# Substitutions in a minibinder against an RCK N-terminal domain protein

The target is an RCK N-terminal domain-containing protein from Dehalobacterium formicoaceticum.

Target sequence: MKKRALLAGGLHKARPLADMLIEKGYRVTVINNDYGDCLIMAENDSVTVINGDGTLPFILEEANARDADIAIACTEMDADNLIICELCKKQFHVKKTIVLMEDPKKTEFFCQMGIDSVVCVTSVIASNFD

Starting binder sequence: SLIEEFKRLFAELVEFLKRTKSRGDDDDDDEPRRKVKRLIKKLKEAFDAVDEFFDDREDRFKTDIRDR

The two are predicted to dock like this:
């Protein structure tokens, strides 16, 4: 049975992530709140695109979040990313949730909320200084 | 704490969603959908309050007062 991935995020992050997930055999749905960017991403027949606000449960329902094996929140807003992933985990019972963020000061807050994976690009870069 | 307030609001949202079957998205009464949006707004505000803790709030306050 083909695995399903849900992405919520902007074109520049969501598009490459979707391509990588497709290469790994996932069926991909992207939630994006910019209509024009949704049109761009919808040109890829392998991606289902929902225009909407992923922090809203009825948008996540429309995106079939209950069927997702993995959910990734990569919007520009850390609050939105937390809410999206918490809803996916607590309301839609997604087994694996990943939040992308840039500000390491917020990592403890996300971890205390029980997010399965919090990825901070800045921290990853810093870990390679040695 | 701000984290506990966020957790409380989120639990309230999840409980409300469990009680609300499927009536609120296409009915002549949008109250359930409006309540969901209000709870989401409060969650964002609770998170932003944590974020503002790290900002210099005095500068923003002085600027707002001086504008006409």
């Amino acid at each position: 049975m083909k695995k399903r991935a849900l992405l919520a995020g902007g074109l520049h992050k969501a598009r490459p992530l979707a391509d990588m997930l497709i290469e790994k055999g996932y069926r991909v749905t992207v939630i994006n709140n910019d209509y024009g960017d949704c049109l761009i991403m919808a040109e890829n027949d392998s991606v289902t695109v929902i225009n909407g606000d992923g922090t809203l449960p009825f948008i996540l329902e429309e995106a079939n979040a209950r069927d997702a094996d993995i959910a990734i929140a990569c919007t520009e807003m850390d609050a939105d990313n937390l809410i999206i992933c918490e809803l996916c985990k607590k309301q839609f019972h997604v087994k694996k949730t990943i939040v992308l963020m840039e500000d390491p000061k917020k990592t403890e807050f996300f971890c205390q909320m029980g997010i399965d994976s919090v990825v901070c690009v800045t921290s990853v870069i810093a870990s390679n200084f040695d | 704490s701000l984290i506990e307030e966020f957790k409380r609001l989120f639990a309230e949202l999840v409980e409300f969603l469990k009680r609300t079957k499927s009536r609120g998205d296409d009915d002549d009464d949008d109250e359930p959908r409006r309540k969901v949006k209000r709870l989401i707004k409060k969650l964002k505000e609770a998170f932003d309050a944590v974020d503002e803790f790290f900002d210099d709030r005095e500068d923003r306050f002085k600027t707002d007062i001086r504008d006409r």

All structures and binding effects here are computed predictions rather than laboratory measurements.

## Step 1: F10M

Phe10, in the binder's first helix, rests against the target's Glu86, Leu87 and Lys90. F10M is predicted to leave binding essentially unchanged.

Met10 keeps only the Glu86 contact, while binder Leu13 picks up target Leu87, which may compensate. The starting design remains the baseline, the best design so far.

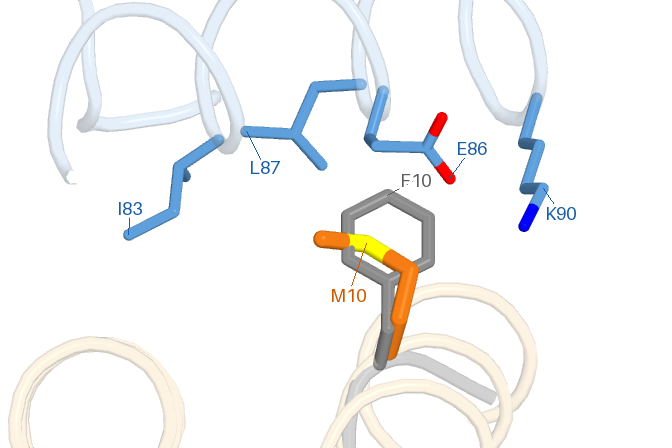
F10M beside target Ile83, Glu86, Leu87 and Lys90, with the old side chain gray, the new one orange and target residues blue. In every panel, a dashed line is a polar contact in that particular model; some don't hold up in repeat predictions, and the text doesn't count them.

## Step 2: K44N

Lys44, in the binder's second helix, forms salt bridges with target Asp53 and Asp80 and lies against Thr55 and Ile83. K44N likely disfavors complex formation by a wide margin.

The variant cannot be placed on the target with confidence, so its contacts are unknown. Asparagine is short and neutral, and the two aspartates probably need lysine's reach and positive charge. Lys44 stays.

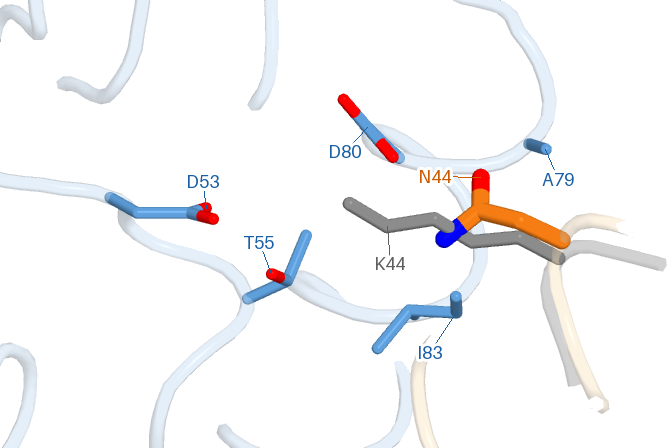
K44N with target Asp53, Thr55, Ala79, Asp80 and Ile83.

## Step 3: R66Y

The binder's Arg66, late in the second helix, has no lasting contact with the target. With R66Y, binding is expected to stay level with the baseline.

Tyr66 makes no stable contact either. Elsewhere, binder Ile40 meets target Ile83 and binder Glu58 meets target Lys105, without evident benefit. The baseline is unchanged.

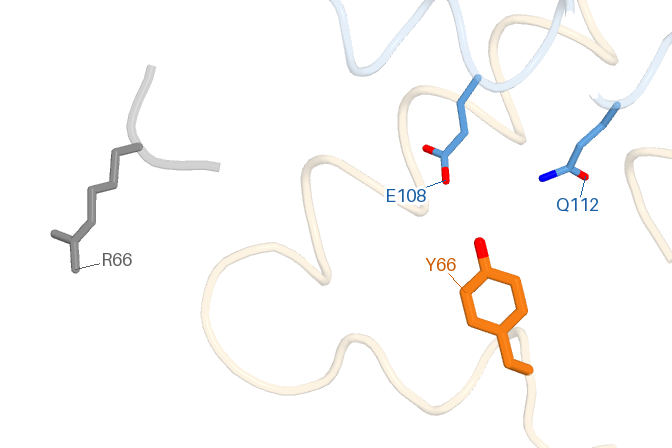
R66Y near target Glu108 and Gln112, with the old binder overlaid on the new pose.

## Step 4: R33K/I40V

In the binder's second helix, Arg33 leans on target Phe58 and Ile40 on target Thr55. All told, the R33K/I40V variant is predicted to bind about as well as the baseline.

Lys33 still touches Phe58, and Val40 trades Thr55 for Leu56. Both substitutions preserve the character of the side chain, which probably explains the tolerance. Neither is kept.

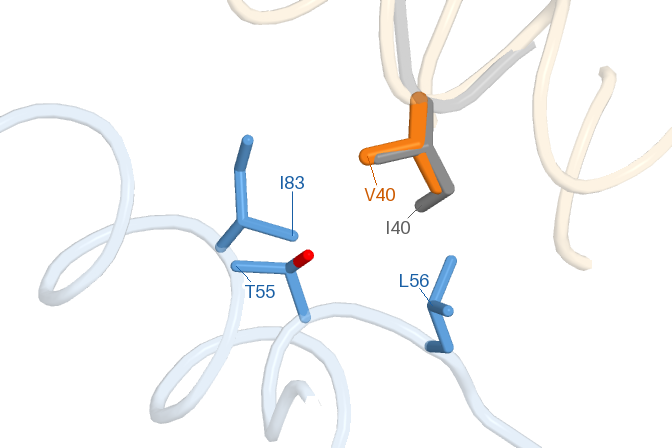
I40V with target Thr55, Leu56 and Ile83.

## Step 5: K21R

Lys21, in the binder's first helix, has no steady partner on the target. The model suggests that K21R leaves affinity where it was.

Arg21 sits near the target's own Arg66, a pairing of like charges. Binder Lys44 also loses its salt bridge to target Asp53, hinting that this bridge alone is dispensable. The baseline stands.

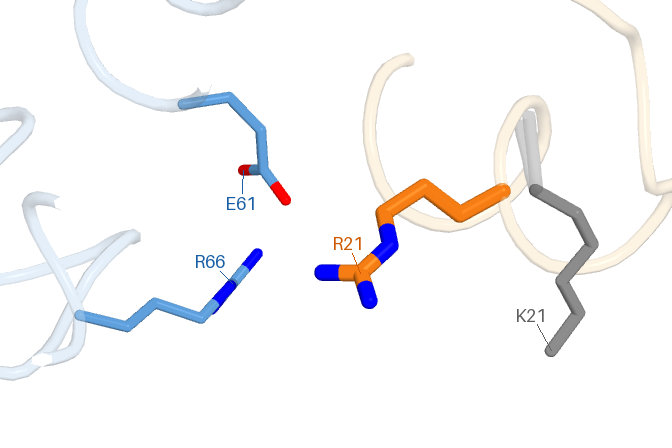
K21R near target Glu61 and Arg66.

## Step 6: F47Y/R66Y

Phe47, in the binder's second helix, nestles among target Asp78, Ala79, Leu82, Lys106, Phe109 and Phe110, while binder Arg66 has no stable contact. F47Y/R66Y strengthens predicted binding.

Tyr47 retains that packing except against Lys106, and Tyr66 remains unengaged. Binder Phe54 now reaches target Lys105 and Lys106, though binder Phe6 lets go of Phe109.

Since R66Y alone made no difference, F47Y is the likelier cause, although it is never tested alone. Tyrosine keeps the aromatic ring and adds a hydroxyl, which may suit a greasy site with charged neighbors. Both substitutions enter the baseline.

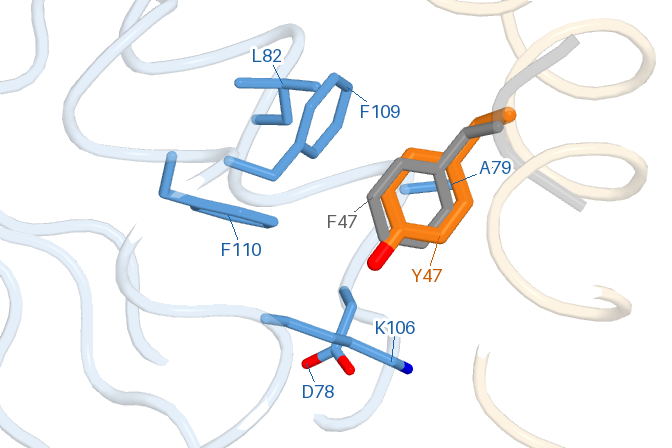
F47Y among target Asp78, Ala79, Leu82, Lys106, Phe109 and Phe110.

## Step 7: K21R

In the new baseline, binder Lys21 still lacks a consistent target contact. K21R likely leaves complex formation unaffected.

Arg21 again lies near target Arg66 without gaining a favorable partner. Binder Asp55 is no longer close to the like-charged target Asp103, but no benefit follows. Lys21 is retained.

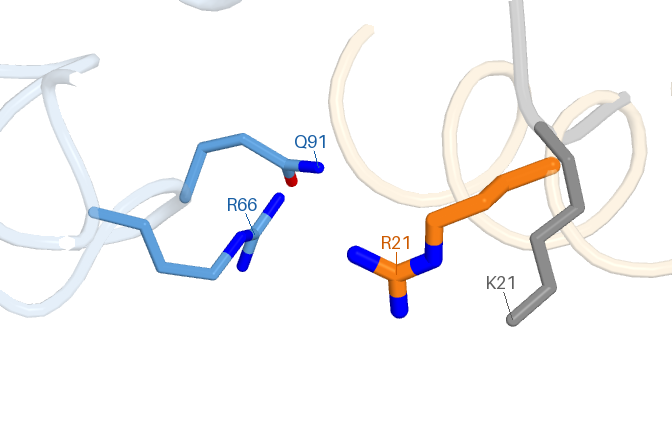
K21R near target Arg66 and Gln91.

## Step 8: K7S/F10K

On the binder's first helix, Lys7 lies against target Met113, and Phe10 covers target Glu86, Leu87 and Lys90. With K7S/F10K, binding is expected to fall far below the baseline.

Ser7 only grazes Met113. Lys10 touches Glu86 and Met113, forming a salt bridge with the first and a hydrogen bond to the backbone of the second, but abandons Leu87 and Lys90.

Met10 also lost those two contacts and was tolerated, so the trouble may be the charge at position 10, the shortened side chain at position 7, or both. New polar bonds do not guarantee a better interface, and the pair is dropped.

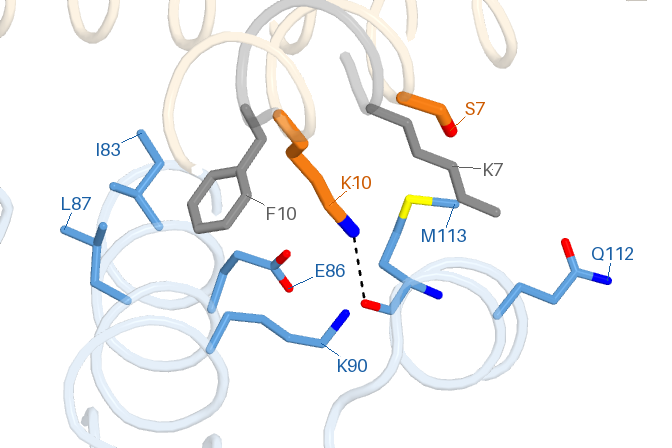
K7S/F10K with target Ile83, Glu86, Leu87, Lys90, Gln112 and Met113.

## Step 9: V50I

Val50, in the binder's second helix, sits against target Phe109. All told, the V50I variant is predicted to bind more strongly.

Ile50 touches the same ring, and its extra carbon plausibly makes the fit snugger. Farther away, binder Leu13 and Ile40 gain target Pro57, and binder Val36 gains Phe58, suggesting that the helices settle a little differently. V50I joins the baseline.

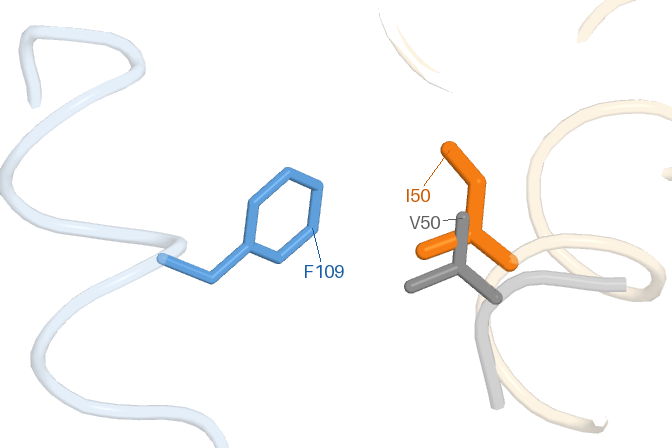
V50I against target Phe109.

## Step 10: D29A

Asp29, in the loop between the binder's helices, makes no lasting target contact. The model suggests that D29A leaves affinity about the same.

Ala29 is equally uninvolved, so this charge appears to matter little. Binder Val36 slips off target Phe58 at no apparent cost, and the baseline holds.

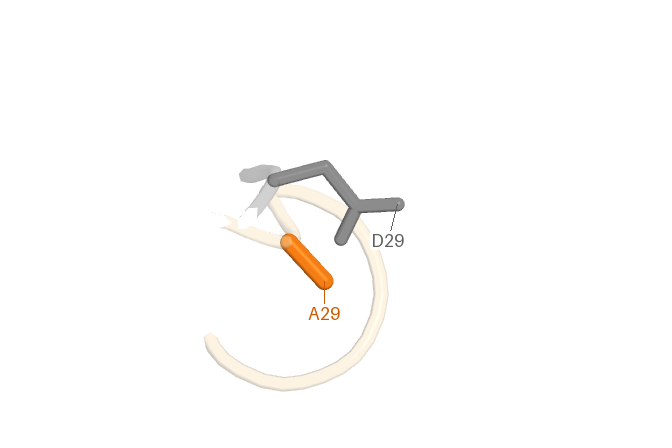
D29A, with no target residue close enough to be drawn.

## Step 11: V36S/F54L

In the binder's second helix, Val36 touches target Pro57 and Phe58, while Phe54 lies across target Lys105, Lys106 and Phe109. V36S/F54L weakens predicted binding.

Ser36 merely brushes Pro57, and Leu54 has no stable contact. Binder Phe6, Leu13 and Ile40 also lose some packing, and a new salt bridge from binder Asp55 to target Lys105 does not make up the difference.

Serine is a poor match for a nonpolar patch, and leucine lacks phenylalanine's broad face, so either could be responsible. Both are discarded.

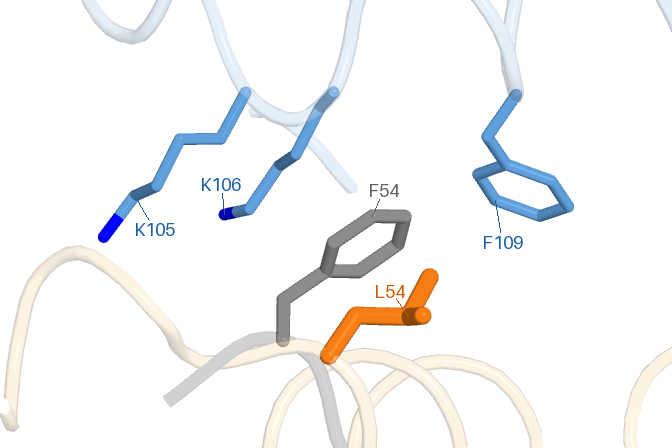
F54L with target Lys105, Lys106 and Phe109.

## Step 12: D55N/K62R

Asp55 and Lys62, farther along the binder's second helix, have no steady target partners. D55N/K62R likely has no real effect on complex formation.

Neither new side chain engages the target, probably because both lie outside the main interface. Binder Val36 again loses target Phe58, and the baseline stays.

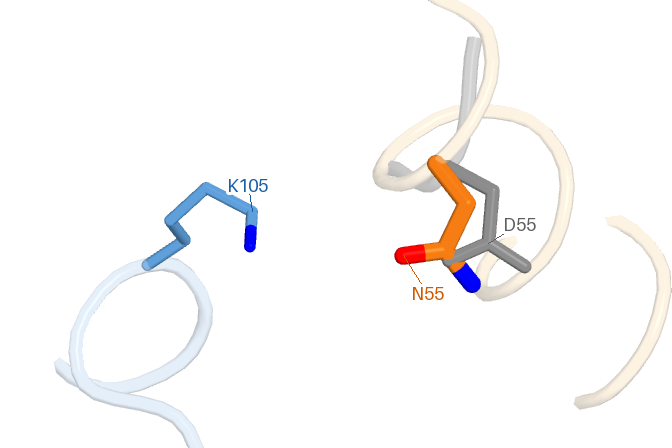
D55N near target Lys105.

## Step 13: K21R/R33K

Binder Lys21 has no regular contact, while binder Arg33 rests on target Phe58. With K21R/R33K, binding is expected to match the baseline.

Arg21 finds no partner, and Lys33 keeps the Phe58 contact. As in step 4, either long side chain seems able to cover that ring. Neither substitution is carried forward.

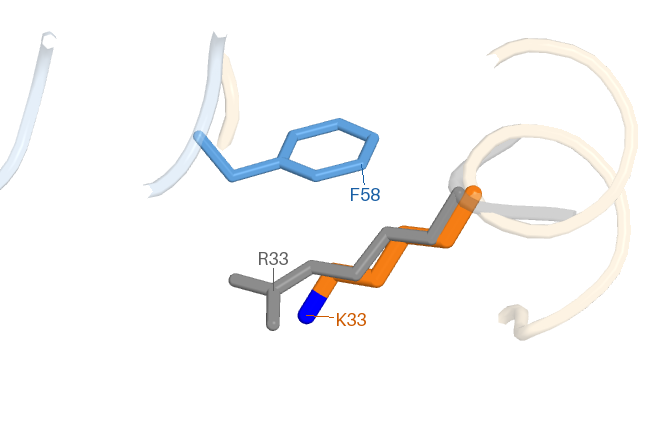
R33K against target Phe58.

## Step 14: K21R/K37R

Binder Lys21 is unpaired, and Lys37, in the second helix, lies along target Leu56 and Phe58. All told, the K21R/K37R variant is predicted to bind no differently.

Arg21 is once more near target Arg66. Arg37 keeps Leu56 but releases Phe58, which other binder residues still cover, perhaps explaining the tolerance. Both lysines stay.

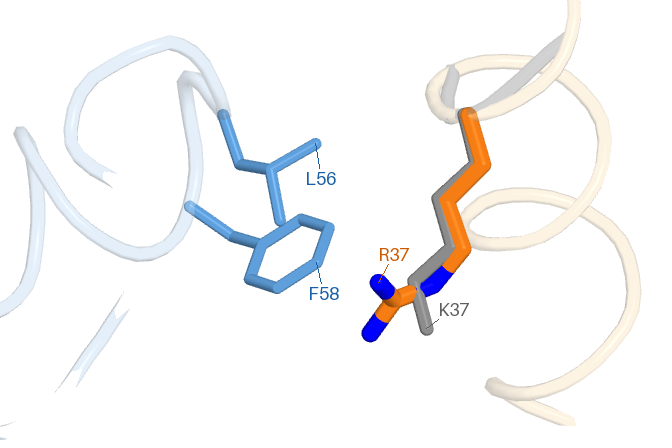
K37R with target Leu56 and Phe58.

## Step 15: I3M

Ile3, near the start of the binder's first helix, touches target Phe109. The model suggests that I3M leaves affinity much as it was.

The longer Met3 reaches both Phe109 and Met113, but binder Leu13, Val36 and Ile40 lose target Pro57, Phe58 and Leu56, respectively. The gains and losses may cancel, and Ile3 remains.

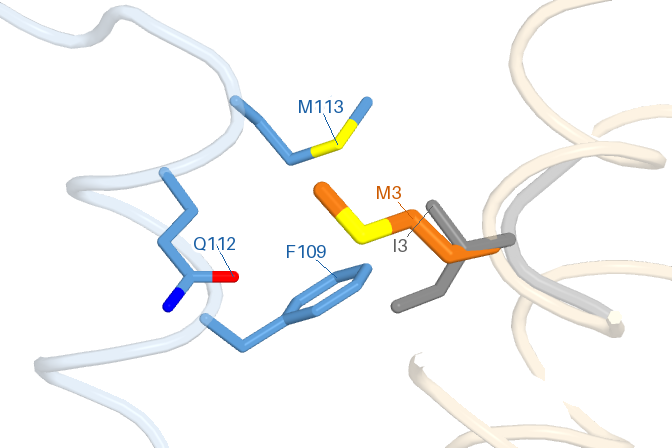
I3M with target Phe109, Gln112 and Met113.

## Step 16: I40V

Binder Ile40 fits against target Thr55, Leu56 and Pro57. I40V is predicted to leave binding essentially unchanged.

Val40 holds Thr55 and Leu56 but no longer reaches Pro57. A smaller branched side chain seems sufficient, perhaps because binder Leu13, Leu17 and Val36 still touch the proline. Ile40 is kept.

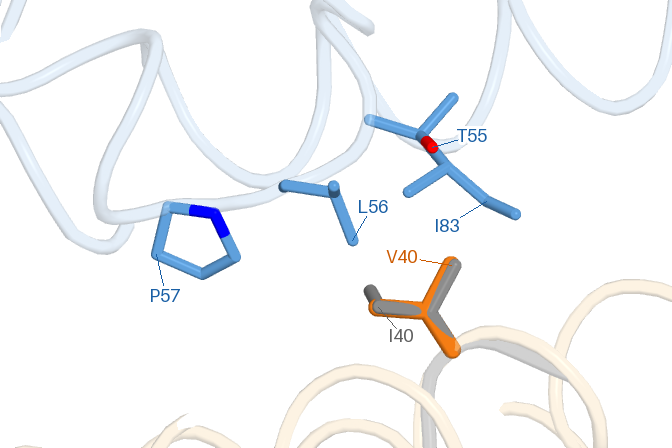
I40V with target Thr55, Leu56, Pro57 and Ile83.

## What the target wants from a binder

The best design is the one from step 9, carrying F47Y/V50I/R66Y. It is predicted to bind far better than the starting design, with a confidently modelled interface.

Final binder sequence: SLIEEFKRLFAELVEFLKRTKSRGDDDDDDEPRRKVKRLIKKLKEAYDAIDEFFDDREDRFKTDIYDR

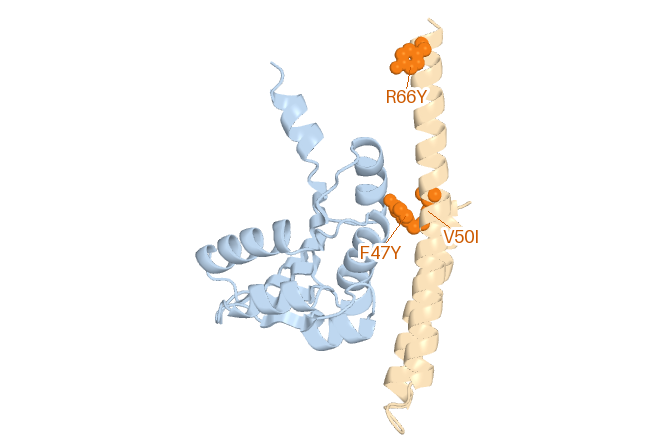
The final complex, with the target pale blue, the binder pale orange and the side chains that differ from the start as orange spheres.

The predictions favor a long, positive side chain at binder position 44, where lysine pairs with target Asp53 and Asp80. They also favor bulky packing around target Phe109, supplied by binder Tyr47, Ile50 and Phe54. In the final model, Tyr47 also hydrogen bonds to target Lys106, which forms a salt bridge with binder Asp51.

The rest of the interface is largely nonpolar. Binder Phe6, Phe10 and Leu43 cover the target helix bearing Leu82, Ile83 and Leu87, while binder Leu13, Leu17, Val36 and Ile40 gather around target Pro57. Methionine is tolerated at binder positions 3 and 10, valine at 40, and either lysine or arginine at 33 and 37.

The predictions argue against a short, neutral residue at position 44, and against the K7S/F10K and V36S/F54L pairs, which give up packing even as new salt bridges appear. The substitutions tried at binder positions 21, 29, 55, 62 and 66 show no predicted benefit of their own.